# Side-chain replacements in a minibinder against a YbaB/EbfC family protein

A site that mixes aliphatic and aromatic side chains with charged and polar ones poses a chemical problem: a binder must cover nonpolar surface while leaving polar groups with either water or a partner. The target here, a YbaB/EbfC DNA-binding family protein from Actinomycetes, presents such a surface to a helical binder of 63 residues. All structures and outcomes below are computed predictions, plausible but untested by experiment.

Target sequence: MDESILDPGGARARLAAWKGRIDKLAADTQAMSDRFQAVRITANDSTGLTEVTIDSTGALVDLKLTDRIQRVAPAVVAQTIMATLGEARTRLAERSQEIIAETVGTESATARAVSDSVGRHLRGDPPPKRPSAPDEDDGDYDTRSYLGGR

Starting binder sequence: SNIAADIIRAQISILRDGLRRLERLADRLERRAREDPGDEDIVSYLREVRRIMRELRRRIDAL

Computed backbone of the complex, before any changes:
Amino acid sequence: MDESILDPGGARARLAAWKGRIDKLAADTQAMSDRFQAVRITANDSTGLTEVTIDSTGALVDLKLTDRIQRVAPAVVAQTIMATLGEARTRLAERSQEIIAETVGTESATARAVSDSVGRHLRGDPPPKRPSAPDEDDGDYDTRSYLGGR
Amino acid sequence: SNIAADIIRAQISILRDGLRRLERLADRLERRAREDPGDEDIVSYLREVRRIMRELRRRIDAL
């Protein structure tokens, strides 16, 4: 929040503009959420054995196998499924960046936070520890935020 | 641990950050209003800040 909000001259207009920016960011974030919920990525292997479909979390929601699996060892089928799933996850990462850019834009702190979350989910990394609380000014200590120390 | 849940948490964070900033502003305006009770501009501004705070609280509760 801009400290100039305390300046009586034009302060109400600046407050309204600031509120409008918060509203727009929240609305764009909701639009991003709606689009992520609709994401489905389908990938096929080059030899015609499998087709995998994943959702926005990277979870397998559909798996199709062709009759060609009868001509290959089960271990090859398993390896092929895993490779095809990896390709689908790569495409999901790319689609996710497109959605972020098209909704909240690439320059916001929200875009960076969501991009980091998507990367962690697709790599399977554990959630990172949160950034340190502000050093000397912990004005939000009475909030029950999941962020802690705020 | 899904992306949709992370996005909802981001929405709440945006609104809560805004709310915390308005709370600090309201506290400063309340002190100034006590120091100069006749300043109708400060009183009117505080009223508008409080209105927005109530709106942000409602939006957080709806998520």
């Amino acid at each position: 929040m801009d400290e100039s909000i305390l300046d009586p001259g034009g302060a109400r207009a600046r407050l309204a503009a600031w509120k409008g920016r918060i509203d727009k960011l929240a609305a764009d974030t909701q639009a991003m959420s709606d689009r992520f919920q609709a994401v489905r990525i389908t990938a096929n292997d080059s030899t015609g054995l499998t087709e995998v479909t994943i959702d926005s979390t990277g979870a397998l929601v559909d798996l199709k196998l062709t009759d060609r699996i009868q001509r290959v060892a089960p271990a090859v089928v398993a390896q092929t499924i895993m490779a095809t799933l990896g390709e689908a996850r790569t495409r999901l990462a790319e689609r996710s960046q497109e959605i972020i850019a098209e909704t909240v834009g690439t320059e916001s702190a929200t875009a960076r936070a969501v991009s980091d979350s998507v990367g962690r989910h697709l790599r399977g990394d554990p959630p990172p520890k949160r950034p340190s609380a502000p050093d000397e000014d912990d004005g939000d200590y009475d909030t029950r935020s999941y962020l802690g120390g705020r | 641990s899904n992306i949709a849940a992370d996005i909802i948490r981001a929405q709440i964070s945006i609104l809560r950050d805004g709310l915390r900033r308005l709370e600090r502003l309201a506290d400063r305006l309340e002190r100034r209003a006590r120091e100069d009770p006749g300043d109708e501009d400060i009183v009117s501004y505080l009223r508008e800040v409080r209105r927005i705070m109530r709106e942000l609280r409602r939006r957080i509760d709806a998520l």

Each variant is made from the running best, initially the starting binder, and compared with it.

## 1. Leucine 56 to tryptophan

Leu56, in the binder's second helix, has no steady contact with the target. With tryptophan in its place, the target is predicted to be engaged better than by the running best.

Trp56 lies against target Trp18, Lys19 and Ile22 and hydrogen-bonds to Asp23. The indole probably reaches nonpolar surface that leucine cannot, while its NH suits the neighbouring carboxylate. The replacement is carried forward.

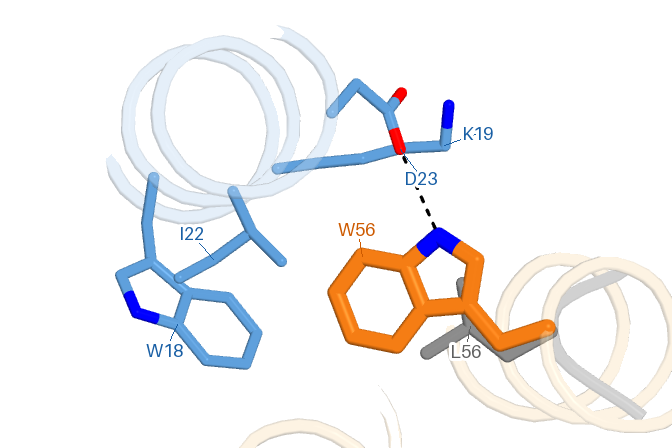
Leucine 56 (gray) to tryptophan (orange), with target Trp18, Lys19, Ile22 and Asp23 in blue. These views use one predicted model apiece and draw its polar contacts as dashes; the description keeps to bonds found in a majority of the models.

## 2. Glutamine 11 to lysine

Gln11, in the binder's first helix, rests against target Ala26. When it comes to lysine here, predicted binding gets much worse.

Lys11 forms a salt bridge with target Glu107 in a shifted pose, and binder Ile3 leaves target Phe36 and Val118. The new charge pair apparently fails to repay the lost nonpolar packing. Gln11 stays.

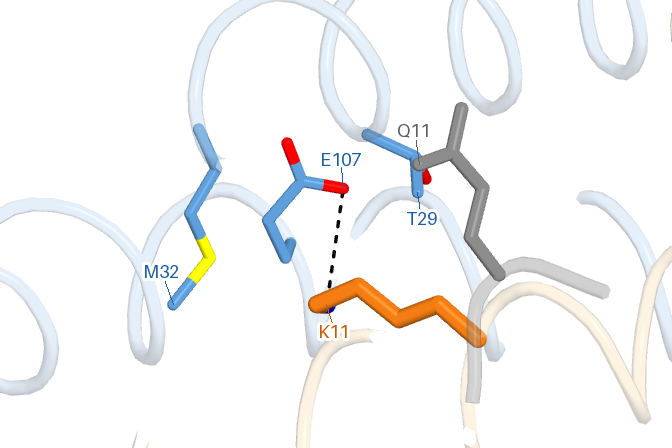
Glutamine 11 to lysine, overlaid, with target Thr29, Met32 and Glu107.

## 3. Isoleucine 14 to glutamate

Binder Ile14 contacts target Leu25. Glutamate is evaluated in its place, and the result is a far looser predicted binder than the running best.

Glu14 still touches Leu25, but the binder moves and its Ile3 loses target Phe36. A carboxylate is likely costly to strip of water beside a leucine. Ile14 is retained.

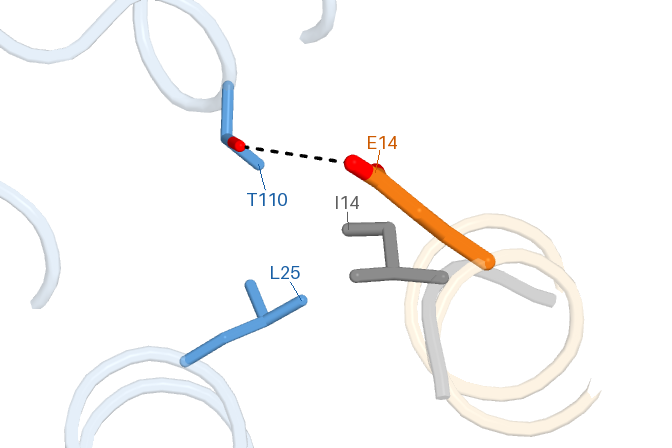
Isoleucine 14 to glutamate, overlaid, with target Leu25 and Thr110.

## 4. Isoleucine 7 to valine and glutamate 48 to aspartate

Binder Ile7 sits among target Thr29, Met32, Ser33, Phe36 and Val114, while Glu48, in the binder's second helix, grazes target Arg12 and Leu15. With both shortened, modelled engagement is far worse than for the running best.

The pose changes, with Val7 meeting target Ile100 and Asp48 pairing with target Arg12. Either reduced packing or the pull of the new salt bridge could be responsible, and neither replacement is kept.

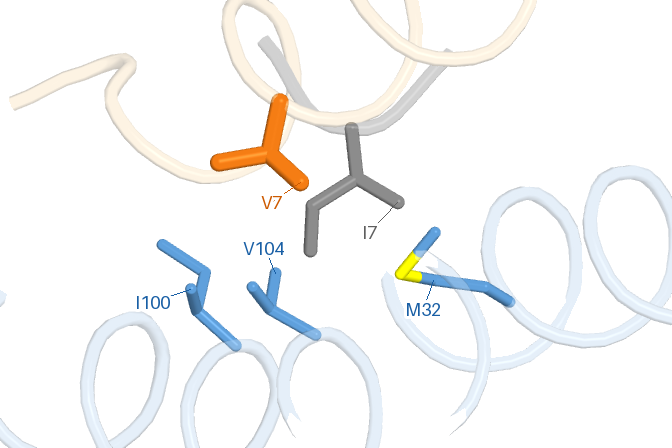
Isoleucine 7 to valine, overlaid, with target Met32, Ile100 and Val104.

## 5. Leucine 22 to arginine

Leu22, in the binder's first helix, leans on target Trp18. With the change to arginine, computed binding gets much worse.

Arg22 keeps the Trp18 contact but lies near the like charge of target Arg21, and the binder is displaced. Repulsion is a plausible cause, and the neutral leucine stays.

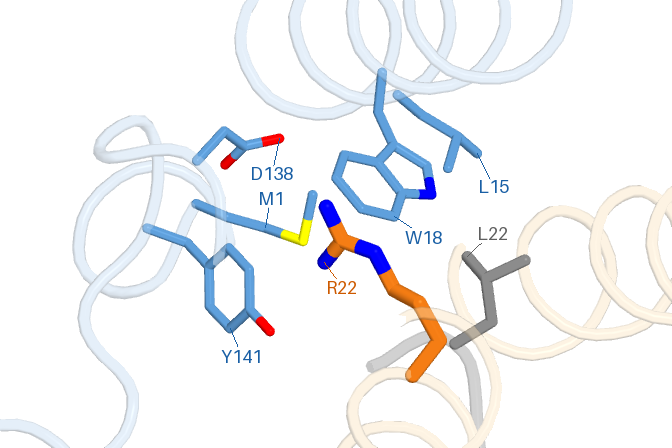
Leucine 22 to arginine, with target Met1, Leu15, Trp18, Asp138 and Tyr141.

## 6. Isoleucine 42 to serine and glutamate 48 to aspartate

In the binder's second helix, Ile42 makes no lasting target contact and Glu48 only brushes target Arg12 and Leu15. Serine and aspartate are evaluated together, and the variant is expected to bind far more loosely than the running best.

No reliable bound arrangement emerges, so contacts cannot explain the loss. Asp48 now appears in two unfavorable variants, which casts suspicion on it without isolating it. Both replacements are dropped.

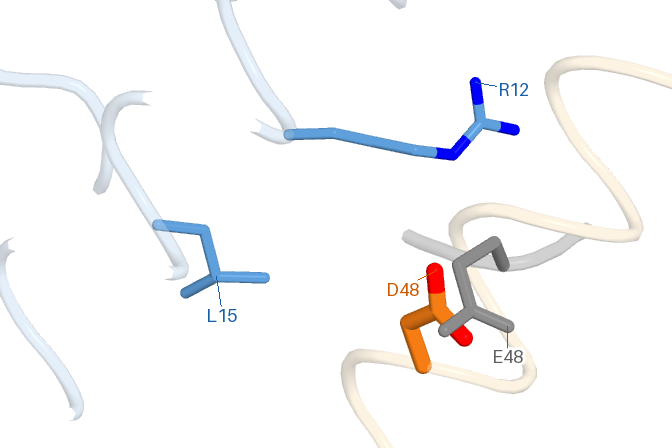
Glutamate 48 to aspartate, with target Arg12 and Leu15.

## 7. Arginine 28 to lysine

Arg28, in the binder's first helix, has no consistent partner on the target. With lysine in place, the target is predicted to be engaged about as well as by the running best.

Lys28 makes only glancing contact with target Glu3. Exchanging one flexible cation for another probably alters little here, and Arg28 remains.

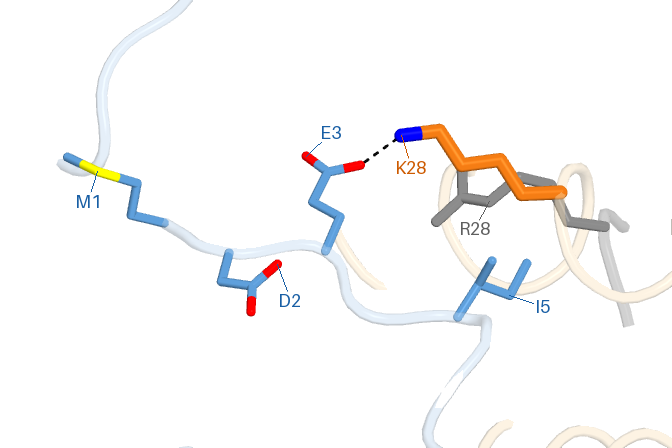
Arginine 28 to lysine, with target Met1, Asp2, Glu3 and Ile5.

## 8. Glutamate 55 to glycine

Glu55, in the binder's second helix, forms a salt bridge with target Lys19 but also lies near target Asp23. When it comes to glycine here, predicted binding stays about where it was.

Gly55 has no steady target contact. An attraction and a repulsion disappear together and may roughly cancel. The running best keeps Glu55.

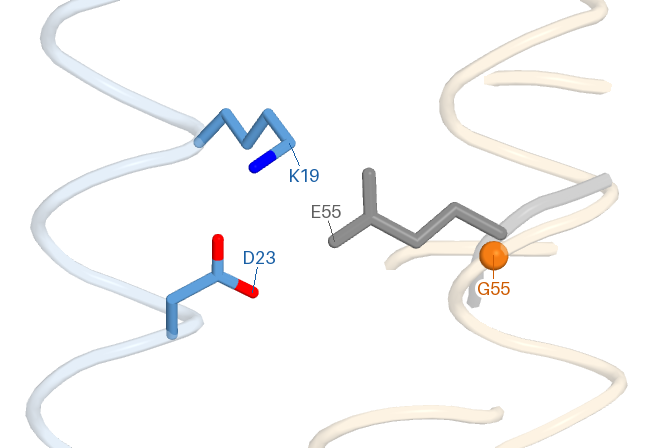
Glutamate 55 to glycine, with target Lys19 and Asp23.

## 9. Serine 44 to aspartate

Ser44, in the binder's second helix, hydrogen-bonds to target Arg12. The replacement under evaluation is aspartate, and the modelled binder is about as tight as the running best.

Despite its complementary charge, Asp44 scarcely reaches Arg12, and binder Ala4 loses target Gln37. The serine's hydrogen bond seems to contribute little, but the replacement offers no advantage and is not adopted.

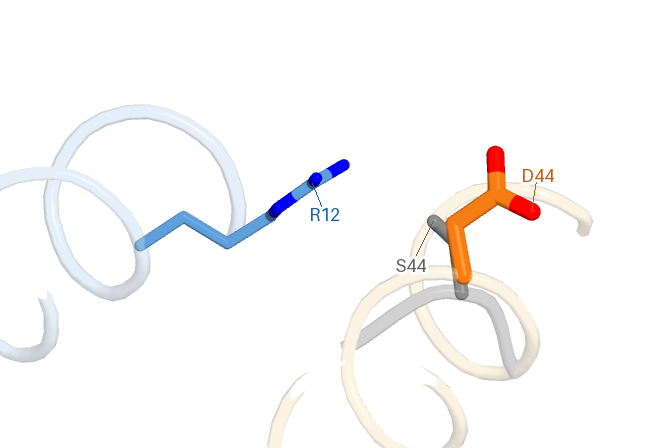
Serine 44 to aspartate, with target Arg12.

## 10. Isoleucine 7 to valine and alanine 10 to isoleucine

Binder Ile7 occupies the pocket of target Thr29, Met32, Ser33, Phe36 and Val114; one turn along, binder Ala10 just skims target Thr110. With valine and isoleucine in place, the target is predicted to be engaged far better than by the running best.

Val7 preserves the pocket contacts, and Ile10 reaches target Ala113, Val114 and Pro134. Hydrogen bonds appear from the binder's Ala4 backbone to target Ser33 and from binder Asp6 to target His121, which loses its bond to binder Ser1. Ile10 plausibly fills a nonpolar gap while Val7 lets the helix settle, although their contributions are not separated. Both are carried forward.

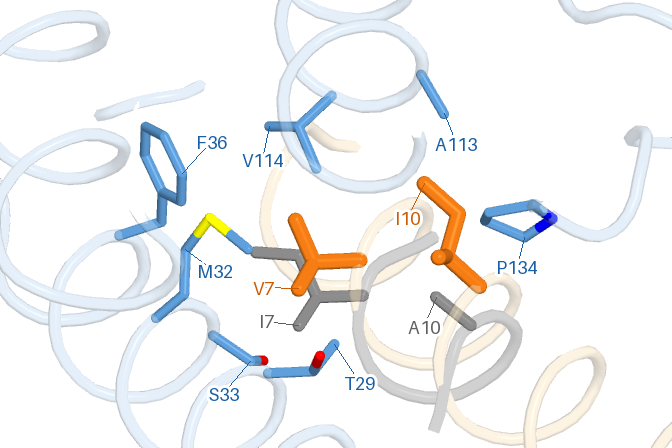
Isoleucine 7 to valine and alanine 10 to isoleucine, with target Met32, Phe36, Ala113, Val114 and Pro134.

## 11. Serine 1 to glutamate and aspartate 6 to leucine

The binder's terminal Ser1 lightly touches target His121 and Pro127, and its Asp6 hydrogen-bonds to target Ser117 and His121. For this pair of replacements, computed binding gets much worse.

Glu1 makes a backbone hydrogen bond to His121, and Leu6 rests on the same histidine. Leucine cannot reproduce the carboxylate's hydrogen bonds, a likely cost, though Glu1 may also contribute. Neither is kept.

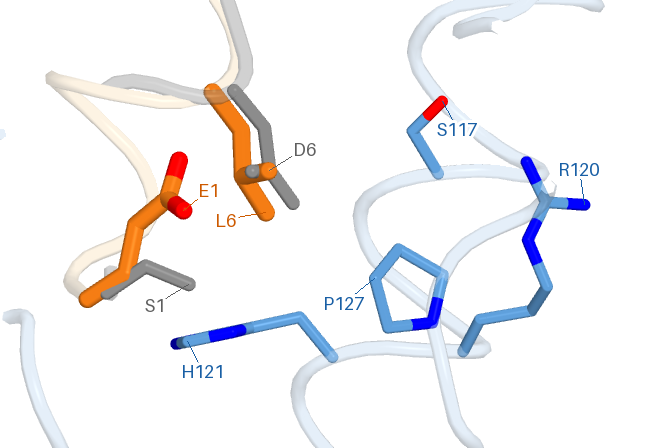
Aspartate 6 to leucine and serine 1 to glutamate, with target Ser117, Arg120, His121 and Pro127.

## 12. Aspartate 6 to serine

Binder Asp6, the first-helix partner of target Ser117 and His121, is now replaced alone. Serine gives a far looser predicted binder than the running best.

The variant cannot be placed on the target with confidence, leaving no contacts to interpret. Together with the leucine variant, this suggests that aspartate's reach and charge matter, and that polarity alone is insufficient. Asp6 stays.

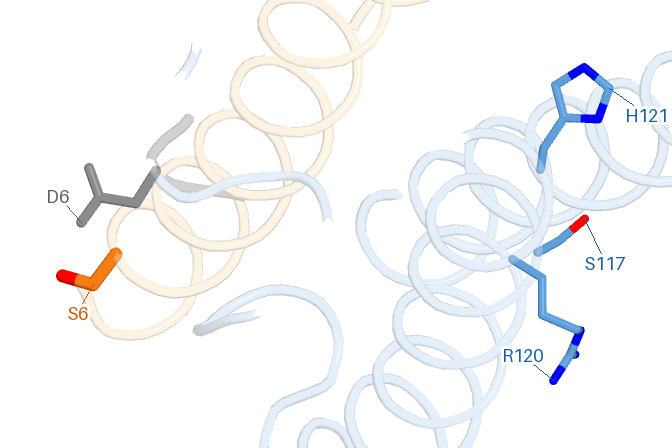
Aspartate 6 to serine, with target Ser117, Arg120 and His121.

## 13. Isoleucine 10 to alanine and arginine 59 to asparagine

Binder Ile10 covers target Ala113, Val114 and Pro134, and Arg59, in the binder's second helix, forms a salt bridge with target Asp23. With alanine and asparagine in place, modelled engagement is far worse than for the running best.

Ala10 holds no steady contact, and Asn59 hardly meets Asp23. The result fits a packing role for Ile10, but the salt bridge vanishes at the same time and may share the responsibility. Both replacements are discarded.

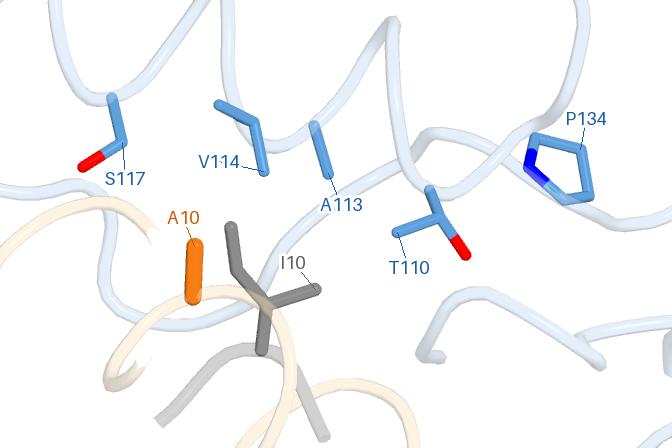
Isoleucine 10 to alanine, with target Thr110, Ala113, Val114, Ser117 and Pro134.

## 14. Valine 7 to threonine

Binder Val7 nestles among target Thr29, Met32, Ser33, Phe36 and Val114. When it comes to threonine, predicted binding gets much worse.

The binder shifts, and Thr7 retains only Met32. Because threonine nearly matches valine in shape, the probable penalty is a hydroxyl in a largely nonpolar pocket. Val7 remains.

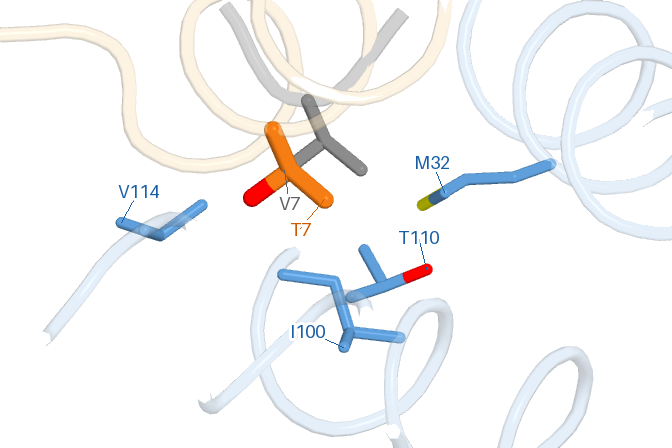
Valine 7 to threonine, overlaid, with target Met32, Ile100, Thr110 and Val114.

## 15. Isoleucine 14 to tyrosine

Binder Ile14 now touches both Leu25 and Pro134 of the target. Tyrosine is evaluated here, and the variant is expected to bind far more loosely than the running best.

Tyr14 lies instead against target Thr110, Ala113 and Ser132, in an altered pose that separates binder Ile3 from target Phe36. Taken with the glutamate variant, this suggests a position suited to a moderately sized aliphatic group. Ile14 is kept.

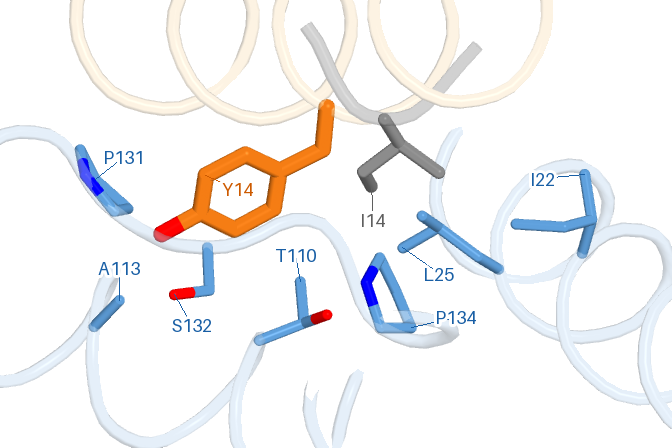
Isoleucine 14 to tyrosine, with target Leu25, Thr110, Ala113, Ser132 and Pro134.

## 16. Asparagine 2 to leucine and valine 7 to tryptophan

Asn2, in the binder's opening loop, contacts target Thr57, and binder Val7 fills the pocket around target Met32, Phe36 and Val114. With leucine and tryptophan in place, the target is predicted to be engaged far worse than by the running best.

No dependable pose is obtained. An indole may be too large for the pocket, but an effect of Leu2 cannot be excluded. Neither replacement is adopted.

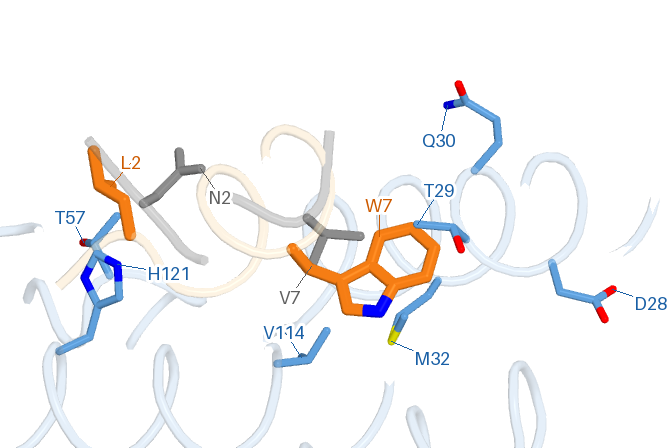
Valine 7 to tryptophan and asparagine 2 to leucine, laid onto the earlier pose, with target Thr29, Met32, Thr57, Val114 and His121.

## The resulting design and what the target favors

The best design overall is variant 10, which carries leucine 56 to tryptophan, isoleucine 7 to valine and alanine 10 to isoleucine. It is predicted to bind far better than the starting binder, with a confidently modelled interface.

Final binder sequence: SNIAADVIRIQISILRDGLRRLERLADRLERRAREDPGDEDIVSYLREVRRIMREWRRRIDAL

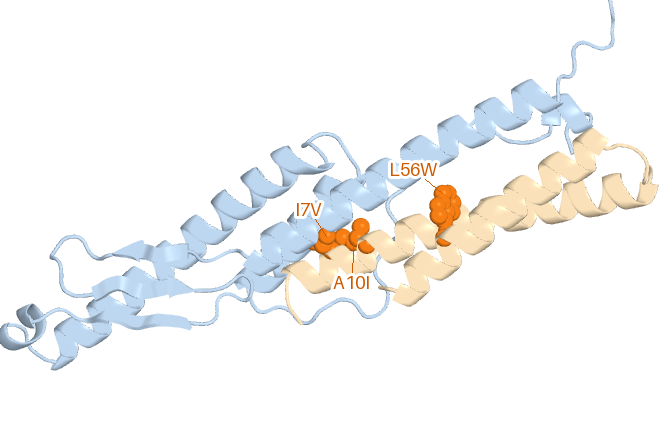
The final complex, with the target pale blue, the binder pale orange and the side chains that differ from the start as orange spheres.

The predictions favor an aliphatic ridge along the binder's first helix: Ile3 on target Phe36 and Val118, Val7 among target Met32, Phe36 and Val114, Ile10 on target Ala113, Val114 and Pro134, and Ile14 on target Leu25. Beside this ridge they favor aspartate at binder position 6, bonded to target Ser117 and His121. Near target Trp18, they prefer a neutral leucine at binder position 22 and, at 56, a large aromatic that can donate a hydrogen bond to target Asp23.

Binder positions 28, 44 and 55 tolerate the replacements tried. The predictions disfavor a hydroxyl at 7, loss of the carboxylate at 6, negative charge or a bulky ring at 14, and positive charge at 11 or 22. Tryptophan at 7 and aspartate at 48 are also suspect, although each is seen only alongside another replacement.